The target was a bacterial 6-carboxy-5,6,7,8-tetrahydropterin synthase. Its site combined an exposed strand edge with an adjoining patch of nonpolar and aromatic side chains, and the starting design was a 94-residue minibinder.

Target sequence: MGYQVEVTDSFAAAHQLRGYQGKCENLHGHNWKVSVTLFVKQVNKIGMAIDFAEVKRILSAILQEMDHTFLNQHPHFQKNNPTSENIARYIFDQFSSHLRDKKVKVAGVSVWESENCRAIYYSSQDVVRPF

Starting binder sequence: GLSSEEKYMALMQLILREALEYMKENNIKDFSVNLDDDDDDDDDDDDDDDDDDLSEEEREFIKALKKAFKAVRRNNPRALRLALRELRRLRRRR

Here is the predicted structure of the unmutated complex.
């Protein structure tokens, strides 16, 4: 048993995916929607799993690094295609590194390239399905 | 200074900042630009492609954006200045 909490934010960026044999795809700009889901087994004495203002602050700081940029020039994405999948994983790892409370885990990160297209990177330890 | 690749990427980011601001200001969800095809044969008019479902304003913006990227690739600072001015003009109208 446990609680899940979710915070959503967005950033605008451009990317160009590298295809087979060096062929480059079109350059695309997107307004990316990002959702971070945290798992907390127990709430504190006042019934809170985590402070939403703190979670929003962490997410905003991570997204600000990418906002209004060409993702291919980001150090992480120079060697990894900036696909929605890799962006979700990057945010997952960055968010996990900012959490100081061992009782809180990142359950998953959803990245929406459009209203209809979502990539999710999630923890297999929790049987958490796409939200 | 900067290598040719570093200069190209810095100018790319400048152009992309204009495009991303335009997208945000006009509630456009995304944009797509082909930068990697035969550049010599598409600098006059390629409106006969399958991009006729764009609005006239979006078509003008994409065309100016393509001109800016081509100017950077060809190391043509005059053409880049003109294309950036056009991009900013289109932003100010909307």
């Amino acid at each position: 048993m446990g609680y899940q909490v979710e915070v959503t934010d967005s950033f605008a960026a451009a990317h160009q995916l590298r295809g087979y044999q060096g062929k480059c795809e079109n350059l695309h700009g997107h307004n990316w929607k990002v959702s971070v889901t945290l798992f907390v087994k127990q709430v504190n004495k006042i019934g809170m799993a985590i402070d939403f203002a703190e979670v929003k602050r962490i997410l905003s700081a991570i997204l600000q690094e990418m906002d209004h940029t060409f993702l291919n020039q980001h150090p992480h994405f120079q060697k990894n295609n900036p696909t929605s999948e890799n962006i979700a994983r990057y945010i997952f790892d960055q968010f996990s590194s900012h959490l100081r409370d061992k009782k809180v885990k990142v359950a998953g990160v959803s990245v929406w390239e459009s209203e209809n297209c979502r990539a999710i990177y999630y923890s297999s330890q929790d049987v958490v399905r796409p939200f | 200074g900067l290598s040719s690749e570093e200069k190209y990427m810095a100018l790319m980011q400048l152009i992309l900042r204009e495009a991303l601001e335009y997208m945000k200001e006009n509630n456009i969800k995304d944009f797509s630009v082909n930068l990697d095809d035969d550049d010599d044969d598409d600098d006059d008019d390629d409106d006969d492609d399958d991009d006729d479902d764009l609005s006239e304003e979006e078509r003008e913006f994409i065309k100016a954006l393509k001109k800016a990227f081509k100017a950077v690739r060809r190391n043509n600072p005059r053409a880049l200045r003109l294309a950036l001015r056009e991009l900013r003009r289109l932003r100010r109208r909307r």

The binder's short strand paired through its backbone with target Leu27 and Gly29, while its first helix lay across target Ala12 to Ala14, His68 and Phe70. Every structure and outcome here was computed, and none was measured in a laboratory. Each variant carried substitutions in the binder and was compared with the running best, initially the starting design.

## Variant 1: S32R+V33R

S32R+V33R was expected to be a much weaker binder. In the binder's strand, Ser32 had hydrogen-bonded to target Asn26, and Val33 had paired backbone to backbone with target Leu27. The variant could not be placed reliably. Two long, positively charged neighbours may have disturbed the strand pairing.

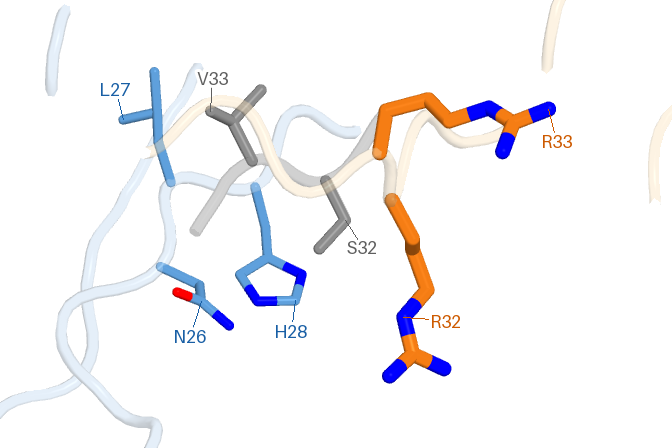
S32R+V33R beside target Asn26, Leu27 and His28, with old side chains gray, new ones orange and target residues blue. In every panel, a dashed line is a polar contact in that particular model; the text goes by what most predictions agree on, which may be fewer bonds.

## Variant 2: Q13V+F31L

With Q13V+F31L, predicted binding fell sharply. Gln13, in the binder's first helix, had only grazed target Phe70 and Gln73, whereas the strand's Phe31 had rested against target Leu27 and Gly29 and paired with the latter's backbone. No dependable pose remained. Losing the ring seemed the likelier cause, though the substitutions were not separated.

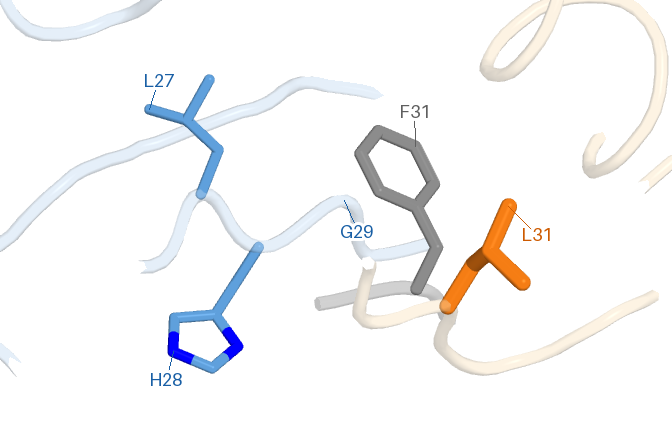
F31L beside target Leu27, His28 and Gly29.

## Variant 3: K29Q+F31I

A weaker binder was expected from K29Q+F31I. The binder's loop residue Lys29 had formed a salt bridge with target Glu115 and a backbone hydrogen bond with target Asn31. Glutamine lacks that charge, and isoleucine suits a strand but lacks the flat face of phenylalanine. With the new pose uncertain, either could have contributed.

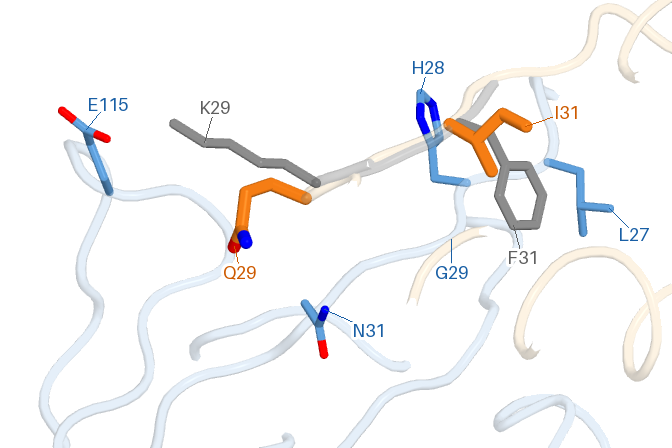
K29Q+F31I with target Leu27, Gly29, Asn31 and Glu115.

## Variant 4: L16Y+E21Y

L16Y+E21Y was predicted to bind more weakly. On the binder's first helix, Leu16 had nestled among target Ala14, Leu27 and Phe70, and Glu21 had hydrogen-bonded to target His68. Neither tyrosine could be positioned with confidence. A bulky ring with a hydroxyl may have fitted poorly in the nonpolar space around position 16.

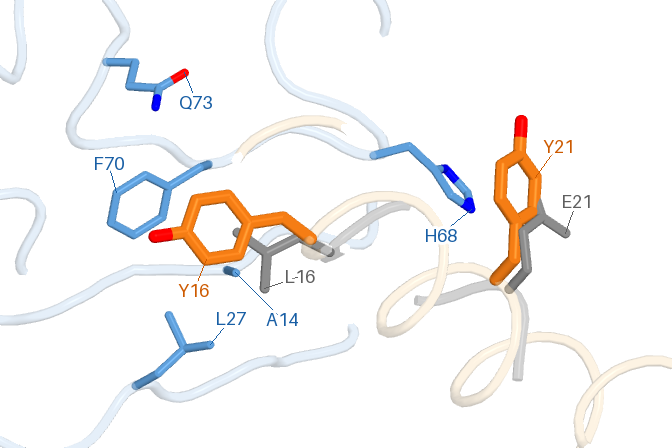
L16Y+E21Y near target Ala14, Leu27, His68 and Phe70.

## Variant 5: L16F+D36N

The expectation for L16F+D36N was a weaker binder. The binder's loop residue Asp36 had only brushed target Cys24, so it had little contact to lose, yet no trustworthy pose emerged. Phenylalanine at 16 lacks tyrosine's hydroxyl, which suggested that ring bulk itself was a problem.

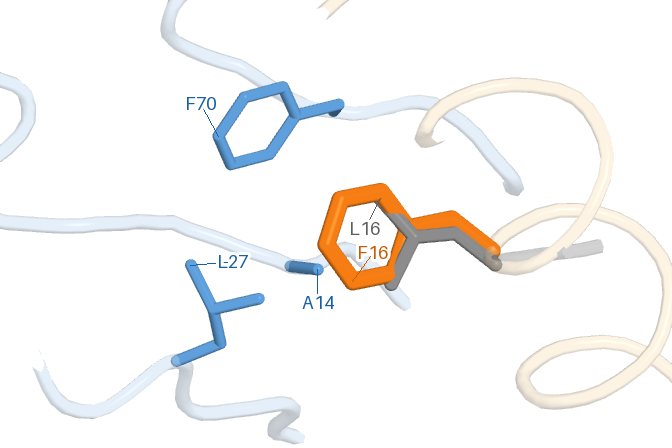
L16F among target Ala14, Leu27 and Phe70.

## Variant 6: E21K+F31A

E21K+F31A gave a far weaker predicted binder. Lysine reversed the charge facing target His68, and alanine removed the ring that had covered target Leu27 and Gly29. The complex had no settled arrangement. Alanine can still make backbone hydrogen bonds, so the strand may also have needed side-chain packing.

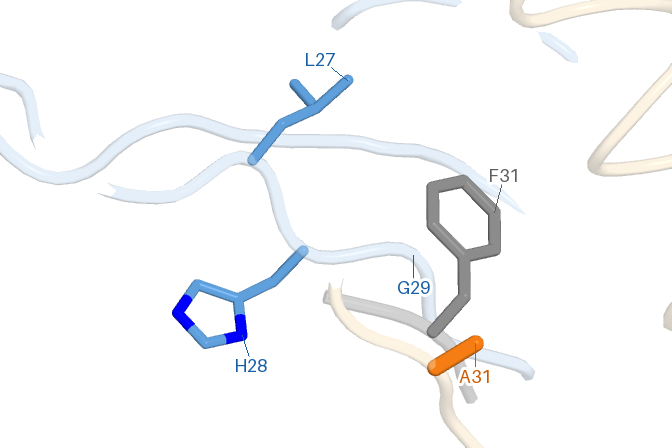
F31A next to target Leu27, His28 and Gly29.

## Variant 7: K24H+V33S

Expected binding was much weaker with K24H+V33S. The binder's helical Lys24 had leaned on target His68, and Val33 had paired with target Leu27; their replacements had no reliable placement. Valine's branched side chain favors an extended backbone, so serine might have loosened the strand, although histidine could share the blame.

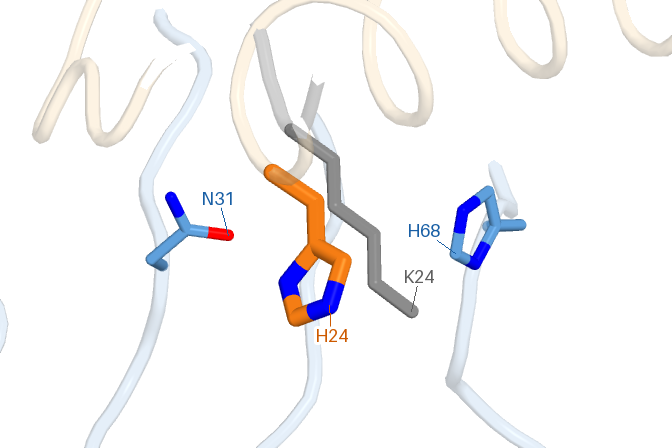
K24H with target Asn31 and His68.

## Variant 8: L20V+M23S

L20V+M23S was expected to be a far weaker binder. In the binder's first helix, Leu20 had covered target Ala12, Ala13 and His68, and Met23 had reached target Gly29, His30 and Asn31. No convincing pose survived. Both replacements were shorter and less favorable in a helix, plausibly costing both reach and stability.

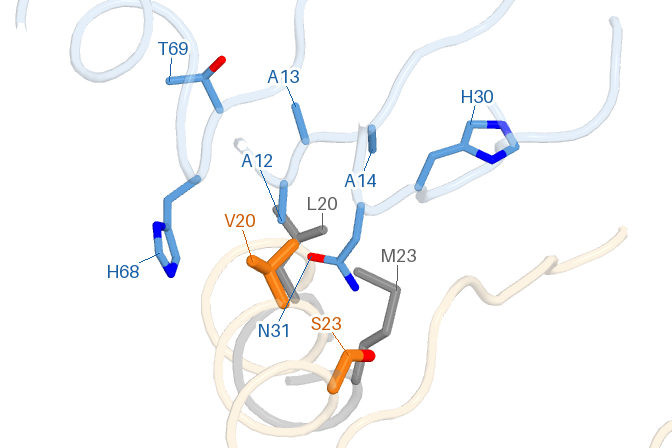
L20V+M23S near target Ala12, Ala13, His30, Asn31 and His68.

## Variant 9: K29E+F69W

K29E+F69W left predicted binding about the same. Binder Glu29 kept the backbone bond to target Asn31 but put a like charge beside target Glu115. Trp69, in the binder's second helix, settled against target Leu27, which phenylalanine had scarcely reached. Either the salt bridge mattered little or the added packing offset its loss. Neither substitution was kept.

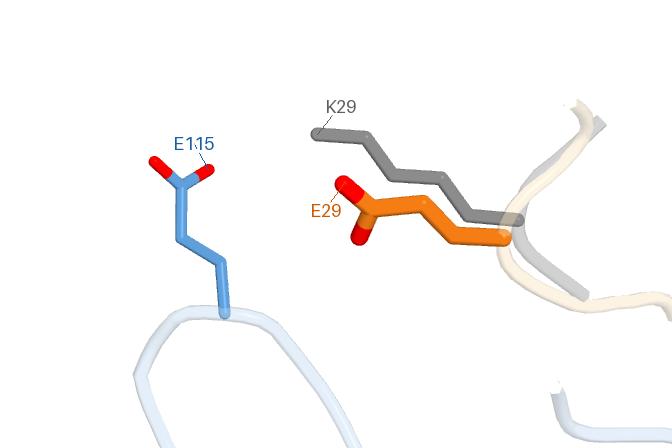
K29E beside target Glu115.

## Variant 10: Q13A+D30F

A comparable binder was expected from Q13A+D30F. Binder Ala13 made no lasting target contact. In the strand, Phe30 lay against target His28 and His30, where aspartate had met only His30. Binder Ser32 gained a hydrogen bond to target His28, but binder Phe31 lost its packing with target Leu27. These changes may have cancelled, and the running best stayed.

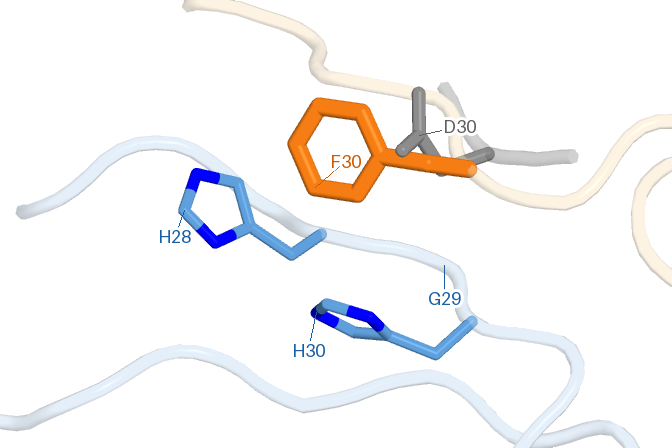
D30F with target His28, Gly29 and His30.

## Variant 11: F31E+F69L

F31E+F69L was modelled as a much weaker binder. Binder Phe69 had hardly touched target Leu27, while Phe31 had sat directly against it. The variant's pose was unreliable, but placing a carboxylate on that nonpolar surface would probably be costly, since it must shed water without an obvious charged partner.

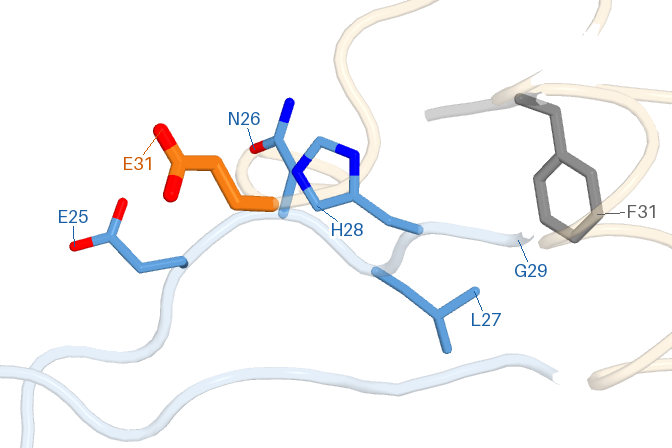
F31E, laid onto the earlier design's pose, near target Glu25, Leu27 and Gly29.

## Variant 12: Q13H+L16K

Predicted binding dropped steeply with Q13H+L16K. Histidine replaced the binder's lightly engaged Gln13, and lysine introduced a charge where leucine had met target Ala14, Leu27 and Phe70. No clear pose was found. The cost of burying that charge offered a reasonable explanation, without clearing histidine.

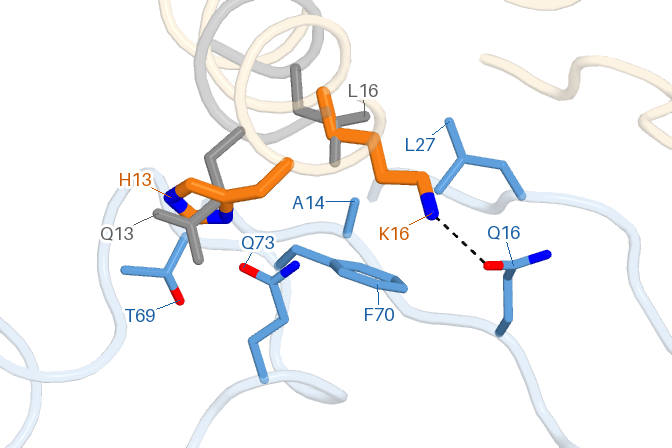
Q13H+L16K near target Ala14, Leu27, Phe70 and Gln73.

## Variant 13: E21I+S32M

E21I+S32M was expected to bind about as well as the running best. Binder Ile21 still touched target His68 and binder Met32 lay against target Asn26 and His28, but both positions lost their hydrogen bonds. Binder Leu20 also gained contact with target Thr69. Packing apparently could stand in for those bonds, but the pair was not carried forward.

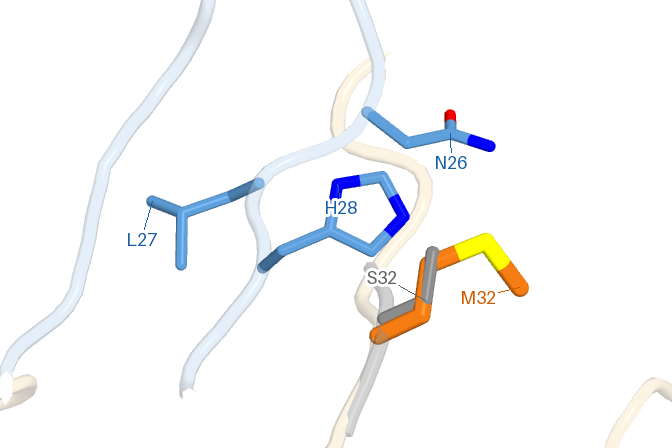
S32M alongside target Asn26, Leu27 and His28.

## Variant 14: Q13R+L16F

Q13R+L16F came out as a weaker predicted binder. Both substitutions enlarged helix side chains that had faced target Phe70, and the new contacts could not be established. Phenylalanine at 16 had now fared poorly with two different partners, strengthening the inference that its ring did not fit.

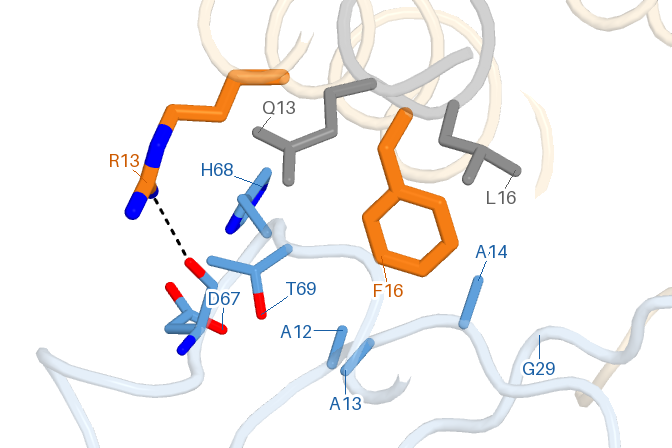
Q13R+L16F with target Ala12 to Ala14, His68 and Thr69.

## Variant 15: S32D+L35F

For S32D+L35F, weaker binding was expected. Binder Asp32 touched target His28 but lost serine's hydrogen bond to target Asn26, while the loop's Phe35 met target Leu27 as leucine had. Methionine had given up the same bond without a net penalty, so aspartate's charge, its loss of Asn26 contact or the larger ring might have been responsible.

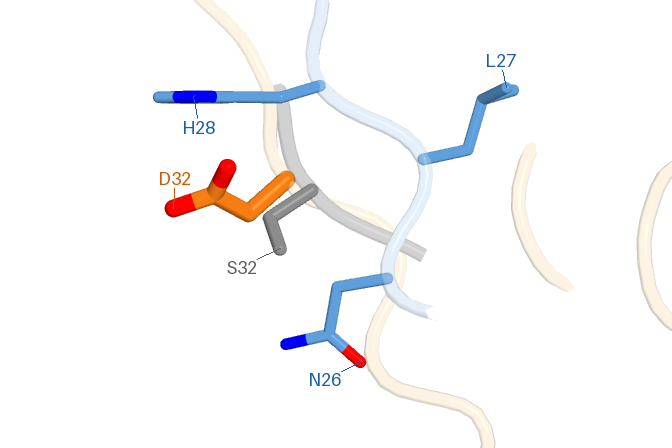
S32D beside target Asn26, Leu27 and His28.

## Variant 16: L16I+I28L

L16I+I28L was expected to be a much stronger binder and became the running best. Binder Ile16 retained contact with target Ala14 and Phe70 but lost Leu27. In the binder's loop, Leu28 grazed target Asn31, where isoleucine had made no steady contact. Binder Gln13 gained packing with target Thr69, and the backbone of binder Lys29 still bonded to target Asn31, though no longer to its backbone.

Both substitutions changed branching while preserving size and nonpolar character, perhaps letting the helix seat better. These modest contact changes did not explain so large a gain, and neither substitution could be credited alone.

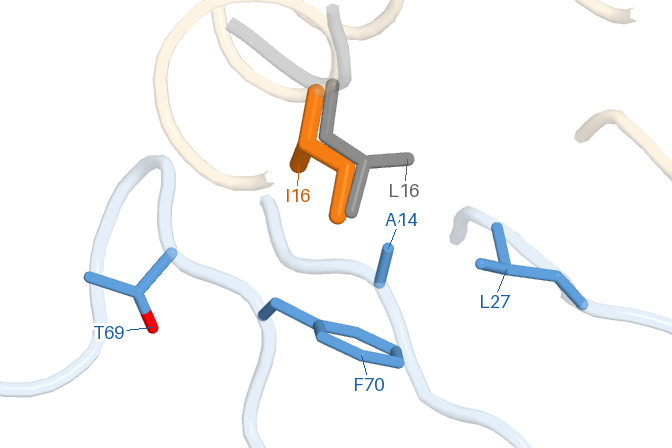
L16I among target Ala14, Leu27, Thr69 and Phe70.

## Variant 17: K29D+D30S

Adding K29D+D30S made no appreciable difference to predicted binding. Binder Asp29 lost the salt bridge to target Glu115 but paired with the backbone of target Asn31, and binder Ser30 kept contact with target His30. As with K29E, the positive charge appeared dispensable, perhaps because water screens such pairs. The running best was unchanged.

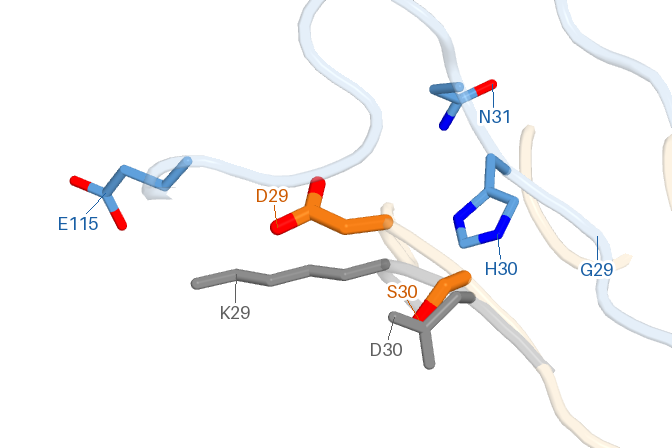
K29D+D30S near target His30, Asn31 and Glu115.

## Variant 18: Q13H+M23H

A much weaker binder was expected from Q13H+M23H. In the running best, Gln13 had touched target Thr69 and hydrogen-bonded to target Gln73 and the Phe70 backbone, while Met23 had covered target Gly29 and His30. Both histidines only skimmed the surface. Among other shifts, binder Met12 lost target Phe70 and binder Ile16 lost target Ala14. The rigid rings probably could not reproduce the reach of the flexible side chains.

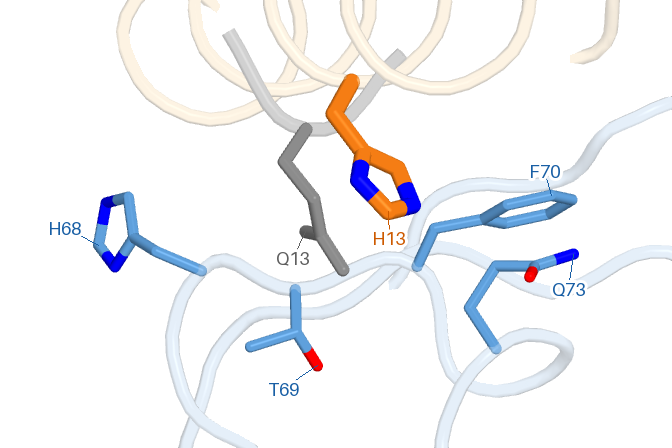
Q13H with target Thr69, Phe70 and Gln73.

## Variant 19: D36N+F69L

D36N+F69L was expected to be a stronger binder and was kept. Binder Asn36 hydrogen-bonded to the backbone of target Cys24, which aspartate had merely brushed; an amide can donate hydrogen bonds as well as accept them. Binder Leu69 and Phe31 drew back from target Leu27 as binder Ile16 took up that contact, and binder Gln13 added packing with target Gln73.

Each substitution had earlier appeared in a weaker predicted binder, pointing to their partners there, L16F and F31E, though the background had since changed. Their separate contributions here remained unknown.

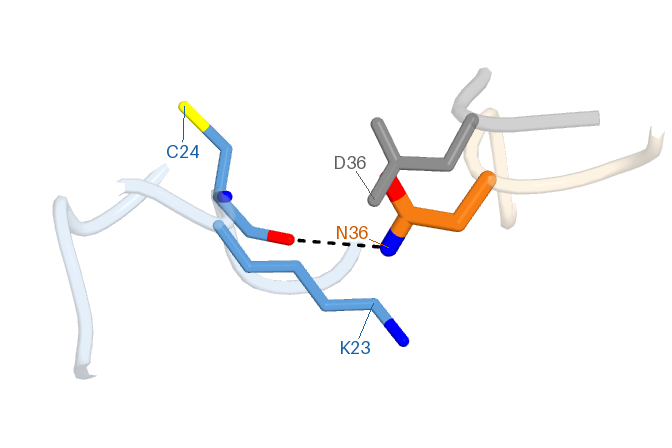
D36N beside target Lys23 and Cys24.

## The final design and what the target wants

The overall best was variant 19, carrying L16I+I28L+D36N+F69L. It had a confidently modelled interface and was expected to be a much stronger binder than the starting design.

Final binder sequence: GLSSEEKYMALMQLIIREALEYMKENNLKDFSVNLNDDDDDDDDDDDDDDDDDLSEEEREFIKALKKALKAVRRNNPRALRLALRELRRLRRRR

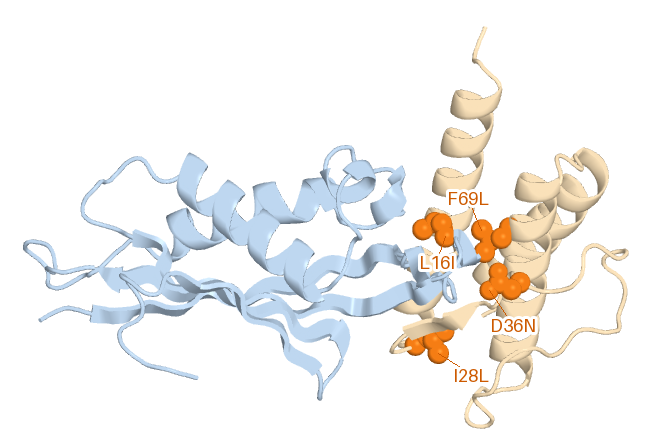
The final complex, with the target pale blue, the binder pale orange and side chains that differ from the start as orange spheres.

Along the binder's first helix, the predictions favored a branched aliphatic residue at 16 against target Ala14, Leu27 and Phe70, with isoleucine doing best alongside binder Leu28. They also favored keeping the nonpolar reach of binder Leu20 and Met23 and the hydrogen-bonding amide of Gln13. In the strand, they favored aromatic Phe31 and strand-forming Val33, paired with target Gly29 and Leu27. Beyond it, binder Asn36 did well together with Leu69. Binder positions 21, 29 and 30 appeared more tolerant, and 32 accepted methionine.

Because substitutions always came in pairs, these preferences remained inferences. The predictions disfavored variants with a ring or positive charge at 16, any tested replacement of Phe31, shorter side chains at 20 and 23, histidines at 13 and 23, charges at 32 or 33, or serine at 33.